The binder covers a mostly β-strand surface of a BON domain-containing protein from Sinorhizobium, along with neighboring loops and the edge of a helix. It is a 92-residue minibinder that meets this surface with helices 1 and 4.

Target sequence: MSDTSNIFHVFPKKTKKRSEEPDIETAVTQALSSTGALDASYVFVTADGAEVTLAGWVHTRREIATAIDIACSVSGVRAVRNELSLD

Starting binder: SSAKRVAEVIRMFEYIYLSAKGRLPRLKELIDRARRRARGGSASEVLEELADDAEDIVREAERRGLTHLARKAKILLSFVERTLRKVRAEES

Backbone model:
């Protein structure tokens, strides 16, 4: 890299903070919290690339199925790993 | 942020403590200590300690035949380990 001091790399995106698109982990968390179809108070989400893991506790097996369905529906999610358990 | 991730892990420990209804009394001291350390310390160091603590809770619950609590503690351990990996990546 024998560059002069006047050479600047421009990032591919604008320097304005960022597009307001939330990452997958945040998007899944928000989808679960806004649904009304389950109590997501103790549902915790981690993402590794496009794979999302749901951990924690819900009240019913139906809520587990609902949480998985919602997570699968979020844009960018390619796989959901279920680590939820019944309370 | 790493502070938010630590807080989520502590909430999981608190949930297990409440579910235990006094059967795992060391959880109270553990949670109080973790909260203090989170205010002044490295998030990864706190999570490393919490991972060790989660392993201890799994073993204690299994030894005492507290099957439901052991299952909850295993979910906690997995979450702490994943959270630690995320925090380490964010700190690099």
């Amino acid at each position: 890299m024998s560059d002069t001091s006047n050479i600047f790399h421009v990032f591919p995106k604008k320097t304005k903070k960022r597009s307001e698109e939330p990452d997958i982990e945040t998007a899944v968390t928000q989808a679960l919290s806004s649904t009304g179809a389950l109590d997501a108070s103790y549902v915790f989400v981690t993402a590794d690339g496009a794979e999302v893991t749901l951990a924690g506790w819900v009240h019913t097996r139906r809520e587990i199925a609902t949480a998985i369905d919602i997570a699968c529906s979020v844009s960018g999610v390619r796989a959901v790993r279920n680590e939820l358990s019944l309370d | 942020s790493s502070a938010k991730r630590v807080a989520e892990v502590i909430r999981m420990f608190e949930y297990i403590y409440l579910s235990a209804k006094g059967r795992l009394p060391r959880l109270k001291e553990l949670i109080d200590r973790a909260r203090r350390r989170a205010r002044g310390g490295s998030a990864s160091e706190v999570l490393e300690e919490l991972a060790d603590d989660a392993e201890d809770i799994v073993r204690e619950a299994e030894r005492r035949g507290l099957t439901h609590l052991a299952r909850k503690a295993k979910i906690l351990l997995s979450f702490v380990e994943r959270t630690l990996r995320k925090v380490r990546a964010e700190e690099s």

All structures and outcomes here are computed rather than measured, with binding predicted from how a model judges the interface. Each trial makes a pair of mutations in the incumbent, the best binder so far, and is compared with it.

## Trial 1

R71 grazes target S85, and F79 packs against target F44, T46 and A55, both from helix 4. What do R71E and F79Y do?

The variant is predicted to bind worse, and cannot be placed on the target with confidence. The tyrosine hydroxyl may suit this largely nonpolar patch poorly, though the charge reversal could also be responsible.

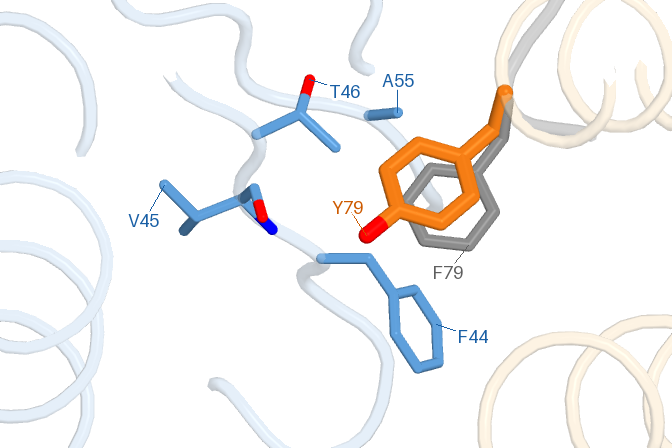
F79Y beside target F44, T46 and A55, with the old side chain gray, the new one orange and the target's residues blue. Each close-up shows one of several predicted models, with close polar atoms joined by dashes; the text counts only contacts that most of the models share.

## Trial 2

On helix 1, R5 forms a salt bridge with target E25, and I16 rests on target W57. How do R5I and I16F fare?

Binding is predicted to be worse, with no reliable pose. Isoleucine cannot keep the salt bridge, and phenylalanine may crowd the tryptophan.

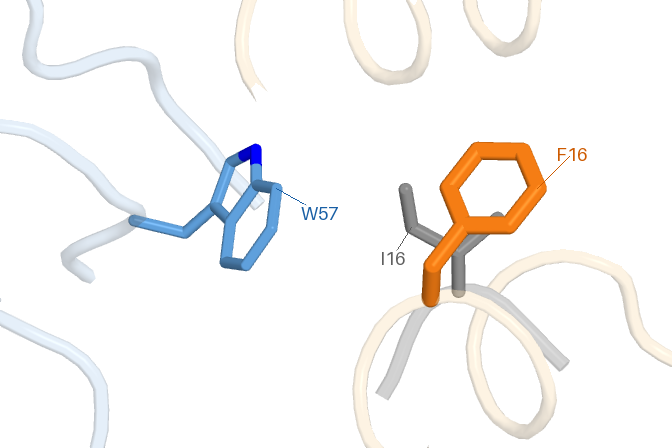
I16F next to target W57.

## Trial 3

E8 lies against target F44, while I75 on helix 4 packs on target W57 and S85. What follows from E8N and I75S?

This design is predicted to bind far better and becomes the incumbent. N8 still meets F44, S75 only brushes its neighbors, and binder R82 gains packing on target T46 and a hydrogen bond to target T53. Removing a negative charge near an acidic surface may help, as may a smaller side chain that lets helix 4 settle.

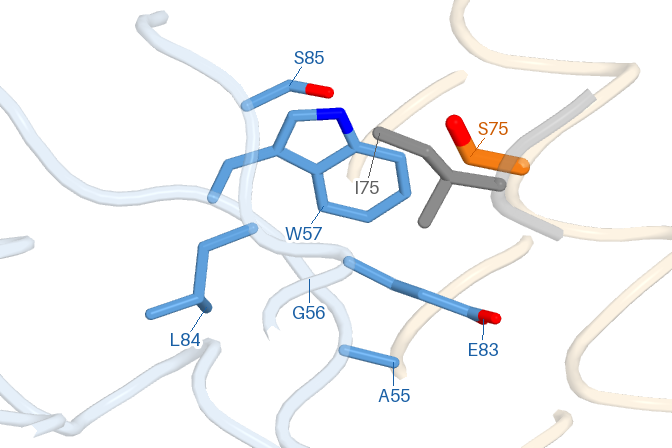
I75S near target W57, E83 and S85.

## Trial 4

R11 hydrogen-bonds to the backbone of target S41 and packs on target F44, while S78 skims target E83. Where do R11Q and S78L lead?

They give a variant predicted to bind worse. Q11 keeps the arginine's contacts and L78 finds no steady partner, so contacts explain little. The lost positive charge may matter.

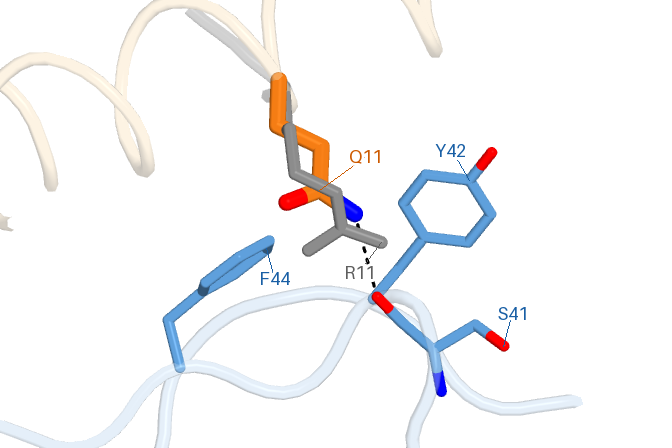
R11Q beside target S41, Y42 and F44.

## Trial 5

R5 pairs with target E25, and F79 sits on target F44 and A55. What happens with R5I and F79H?

The binder is predicted to bind far worse, and its pose shifts. I5 packs on target T46, while H79 keeps A55 but leaves F44 and hydrogen-bonds to target E83. Binder R11 and R82 lose hydrogen bonds, and binder E90 nears the like charge of target D48. The new contacts apparently cannot replace the salt bridge and aromatic packing.

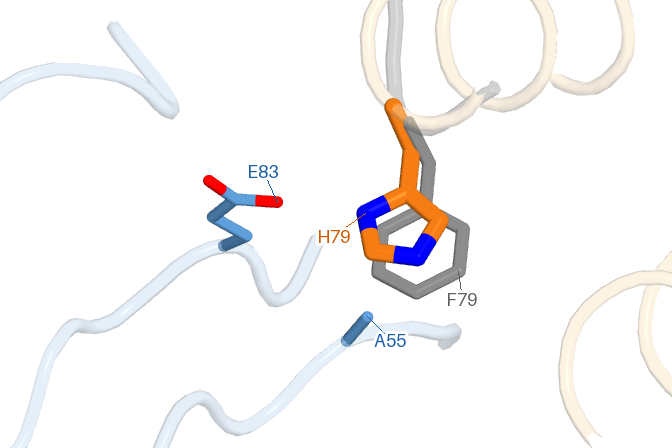
F79H with target A55 and E83.

## Trial 6

Neither S2 on helix 1 nor R26 on helix 2 steadily touches the target. Do S2P and R26L matter?

Predicted binding is about the same, and the incumbent stays. The new residues also make no lasting contact, which probably explains the tie.

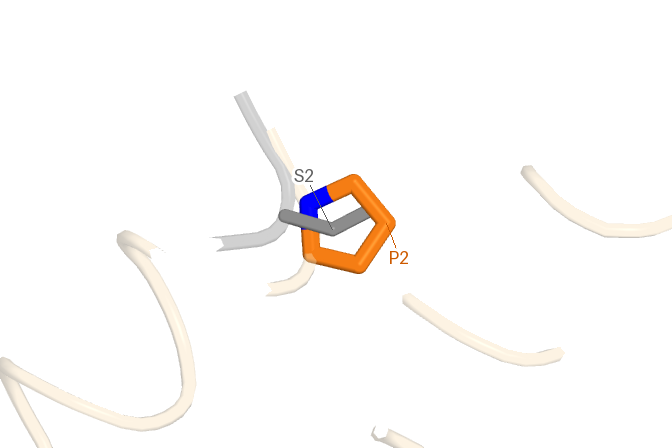
S2P, with no target residue close enough to draw.

## Trial 7

N8 packs on target F44. R82 lies across target T46 and T53, hydrogen-bonds to T53 and forms a salt bridge with target E83, despite the nearby positive target R81. What about N8Q with R82M?

The pair is predicted to bind far worse, without a dependable pose. Methionine cannot reproduce arginine's polar bonds, a plausible cause, although the longer glutamine may contribute.

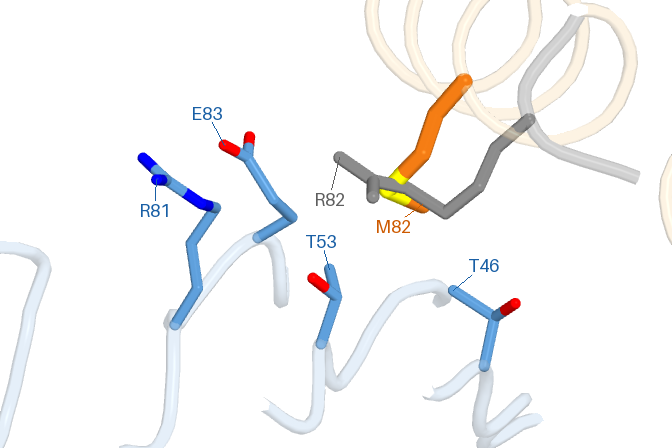
R82M among target T46, T53, R81 and E83.

## Trial 8

R11 holds target S41 and F44, and neighboring M12 packs on target F44 and W57. What comes of R11E and M12V?

The result is predicted to bind far worse, and its placement is uncertain. Valine probably lacks the reach to span both rings, while glutamate cannot donate the hydrogen bond to the S41 backbone.

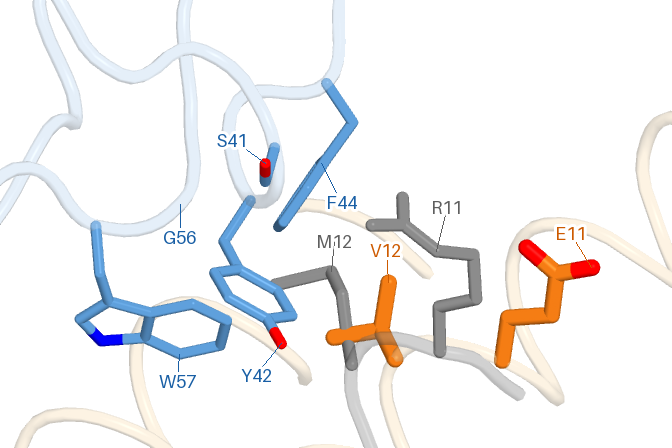
M12V and R11E near target S41, F44 and W57.

## Trial 9

H68 and E81, both on helix 4, have no steady target partners. What is the effect of H68R and E81N?

Predicted binding hardly changes, so neither is kept. R68 hydrogen-bonds to the backbone of target D87 and N81 stays free, suggesting that this peripheral bond is worth little.

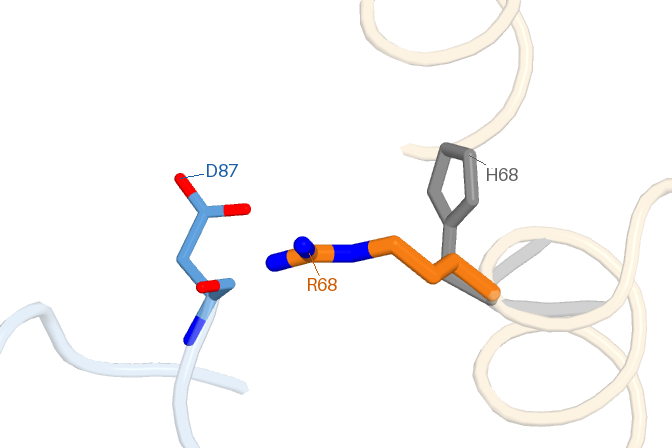
H68R beside target D87.

## Trial 10

Y15 packs on target Y42, W57 and D87 and hydrogen-bonds to D87. K72 also lies on W57 and forms a salt bridge with D87. How does the design respond to Y15N and K72D?

It is predicted to bind far worse, and no trustworthy pose emerges. Both replacements are short, likely uncovering W57, and aspartate would repel D87.

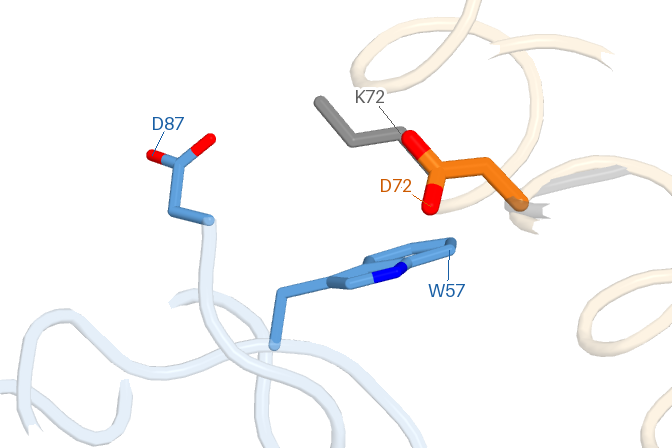
K72D with target W57 and D87.

## Trial 11

S78 lightly touches target E83, and K86, further along helix 4, hydrogen-bonds to the backbone of target A47. What do S78R and K86L bring?

The variant is predicted to bind better and takes over as incumbent. L86 packs on target T46 and D48, while R78 only grazes E83. Binder R82 loses its T46 packing and T53 hydrogen bond. Leucine's packing, or a positive charge near E83, may more than compensate.

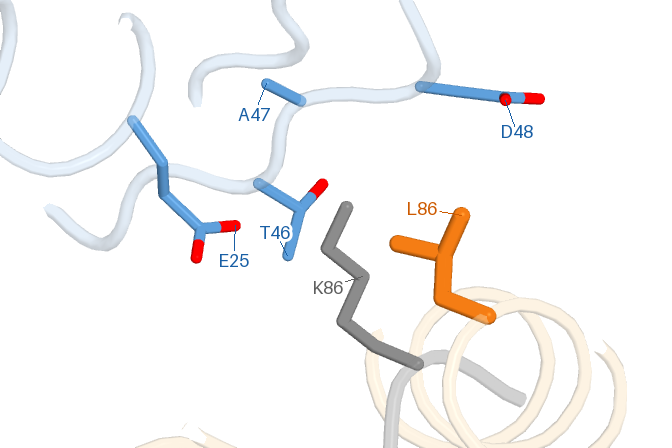
K86L near target T46, A47 and D48.

## Trial 12

R11 bonds to the backbone of target S41 and leans on target F44, while L18 on the same helix brushes target Y42. How do R11F and L18A turn out?

Together they are predicted to bind far worse. F11 packs on Y42 and F44 but loses the backbone bond, A18 has no steady contact, and binder R82 regains its bond to target T53. Aromatic packing may be a poor substitute for arginine's charge and hydrogen bonding, though trimming L18 could also hurt.

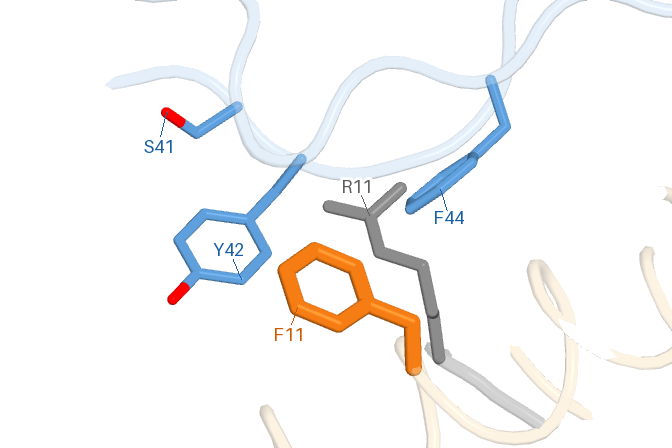
R11F beside target S41, Y42 and F44.

## Trial 13

S2 and S19, both on helix 1, lack steady target contacts. What happens after S2A and S19K?

The design is predicted to bind better, making it the new incumbent. K19 forms a salt bridge with target D87, while A2 remains unengaged. The lysine is the likelier contributor, although it is not tested alone.

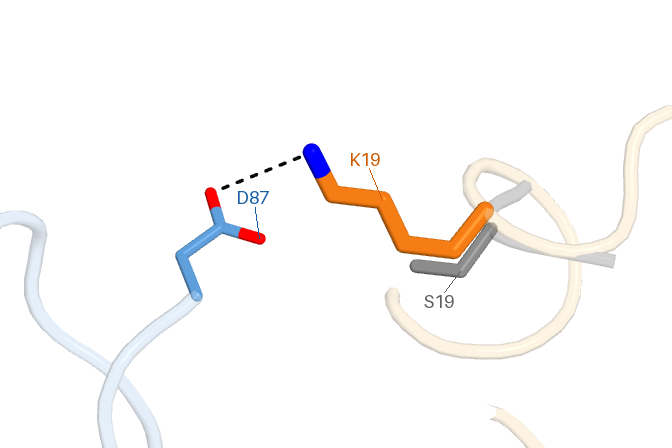
S19K next to target D87.

## Trial 14

R11 contacts target S41 and F44, and Y15 lies on target Y42 and W57 while hydrogen-bonding to target D87. What do R11K and Y15E change?

This variant is predicted to bind worse. K11 keeps the arginine's contacts and adds Y42. E15 still packs on Y42 and W57 and hydrogen-bonds to Y42, but puts a negative charge near D87. That repulsion may outweigh the gains, which include binder S75 packing on W57 and bonding to target S85.

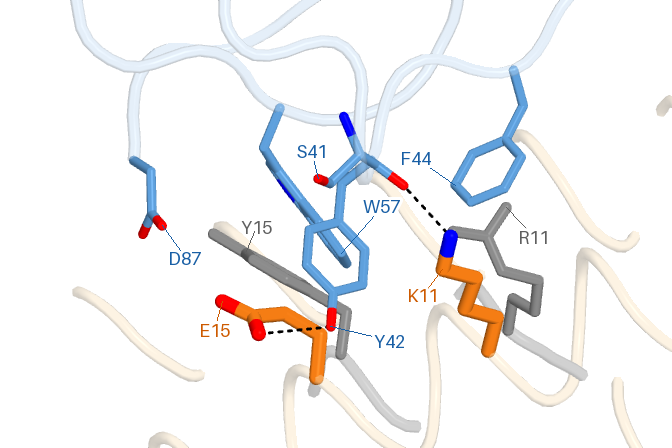
Y15E and R11K among target S41, Y42, F44, W57 and D87.

## Trial 15

M12 spans target F44 and W57, whereas L18 now has no steady contact. How do M12F and L18F compare?

They yield a design predicted to bind far worse. F12 meets both rings, F18 brushes target Y42, and binder S75 gains packing on W57. However, binder N8, I16 and F79 lose their packing on target F44, W57 and A55, respectively. A rigid ring at position 12 may prop the interface apart.

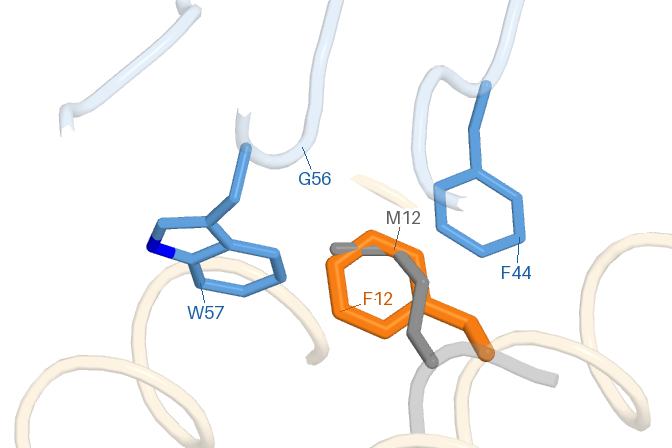
M12F with target F44, G56 and W57.

## Trial 16

R39 on helix 2 and H68 on helix 4 make no lasting target contact. Do R39E and H68R make a difference?

Predicted binding is essentially unchanged, and the incumbent stands. Neither new residue engages the target, so the earlier bond between R68 and target D87 seems unreliable.

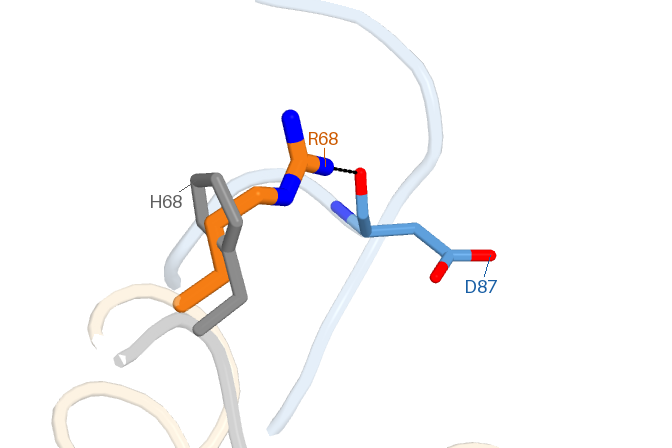
H68R near target D87.

## Trial 17

V58 on helix 3 has no steady target contact, and T83 on helix 4 just reaches target T46. What results from V58I and T83V?

The variant is predicted to bind about as well as the incumbent, which remains. I58 stays unengaged and V83 only grazes T46, so the interface probably changes little.

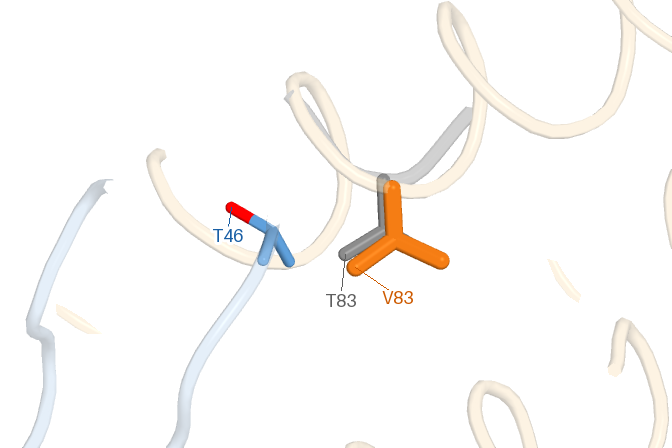
T83V beside target T46.

## What this target wants

The best design comes from trial 13 and carries S2A, E8N, S19K, I75S, S78R and K86L. It is predicted to bind far better than the start, with a confidently modelled interface.

Final binder: SAAKRVANVIRMFEYIYLKAKGRLPRLKELIDRARRRARGGSASEVLEELADDAEDIVREAERRGLTHLARKAKSLLRFVERTLRLVRAEES

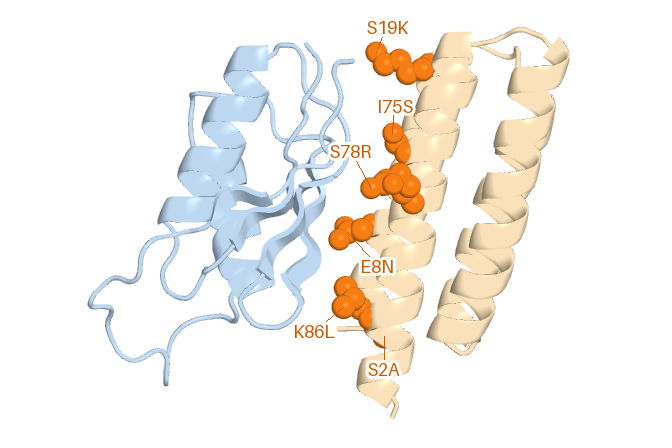
The final complex, with the target pale blue, the binder pale orange and side chains that differ from the start as orange spheres.

Because mutations come in pairs, individual preferences are inferences. The predictions favor covering target F44 and W57 with a flexible methionine at binder position 12, supported by Y15, I16 and F79. They also favor neutral N8 together with small S75, and a leucine at 86 against target T46 and D48.

Around this core, they favor positive binder side chains facing target acids. In the final model, R5 pairs with E25, K19 and K72 with D87, and R78 and R82 with E83. Binder R11 holds the backbone of target S41, and every variant replacing it is predicted to bind worse.

The predictions argue against acidic residues at binder positions 11, 15 and 72, valine or phenylalanine at 12, polar rings at 79, and giving up the arginines at 5 and 82. The changes tried at binder positions 26, 39, 58, 68, 81 and 83 make little predicted difference.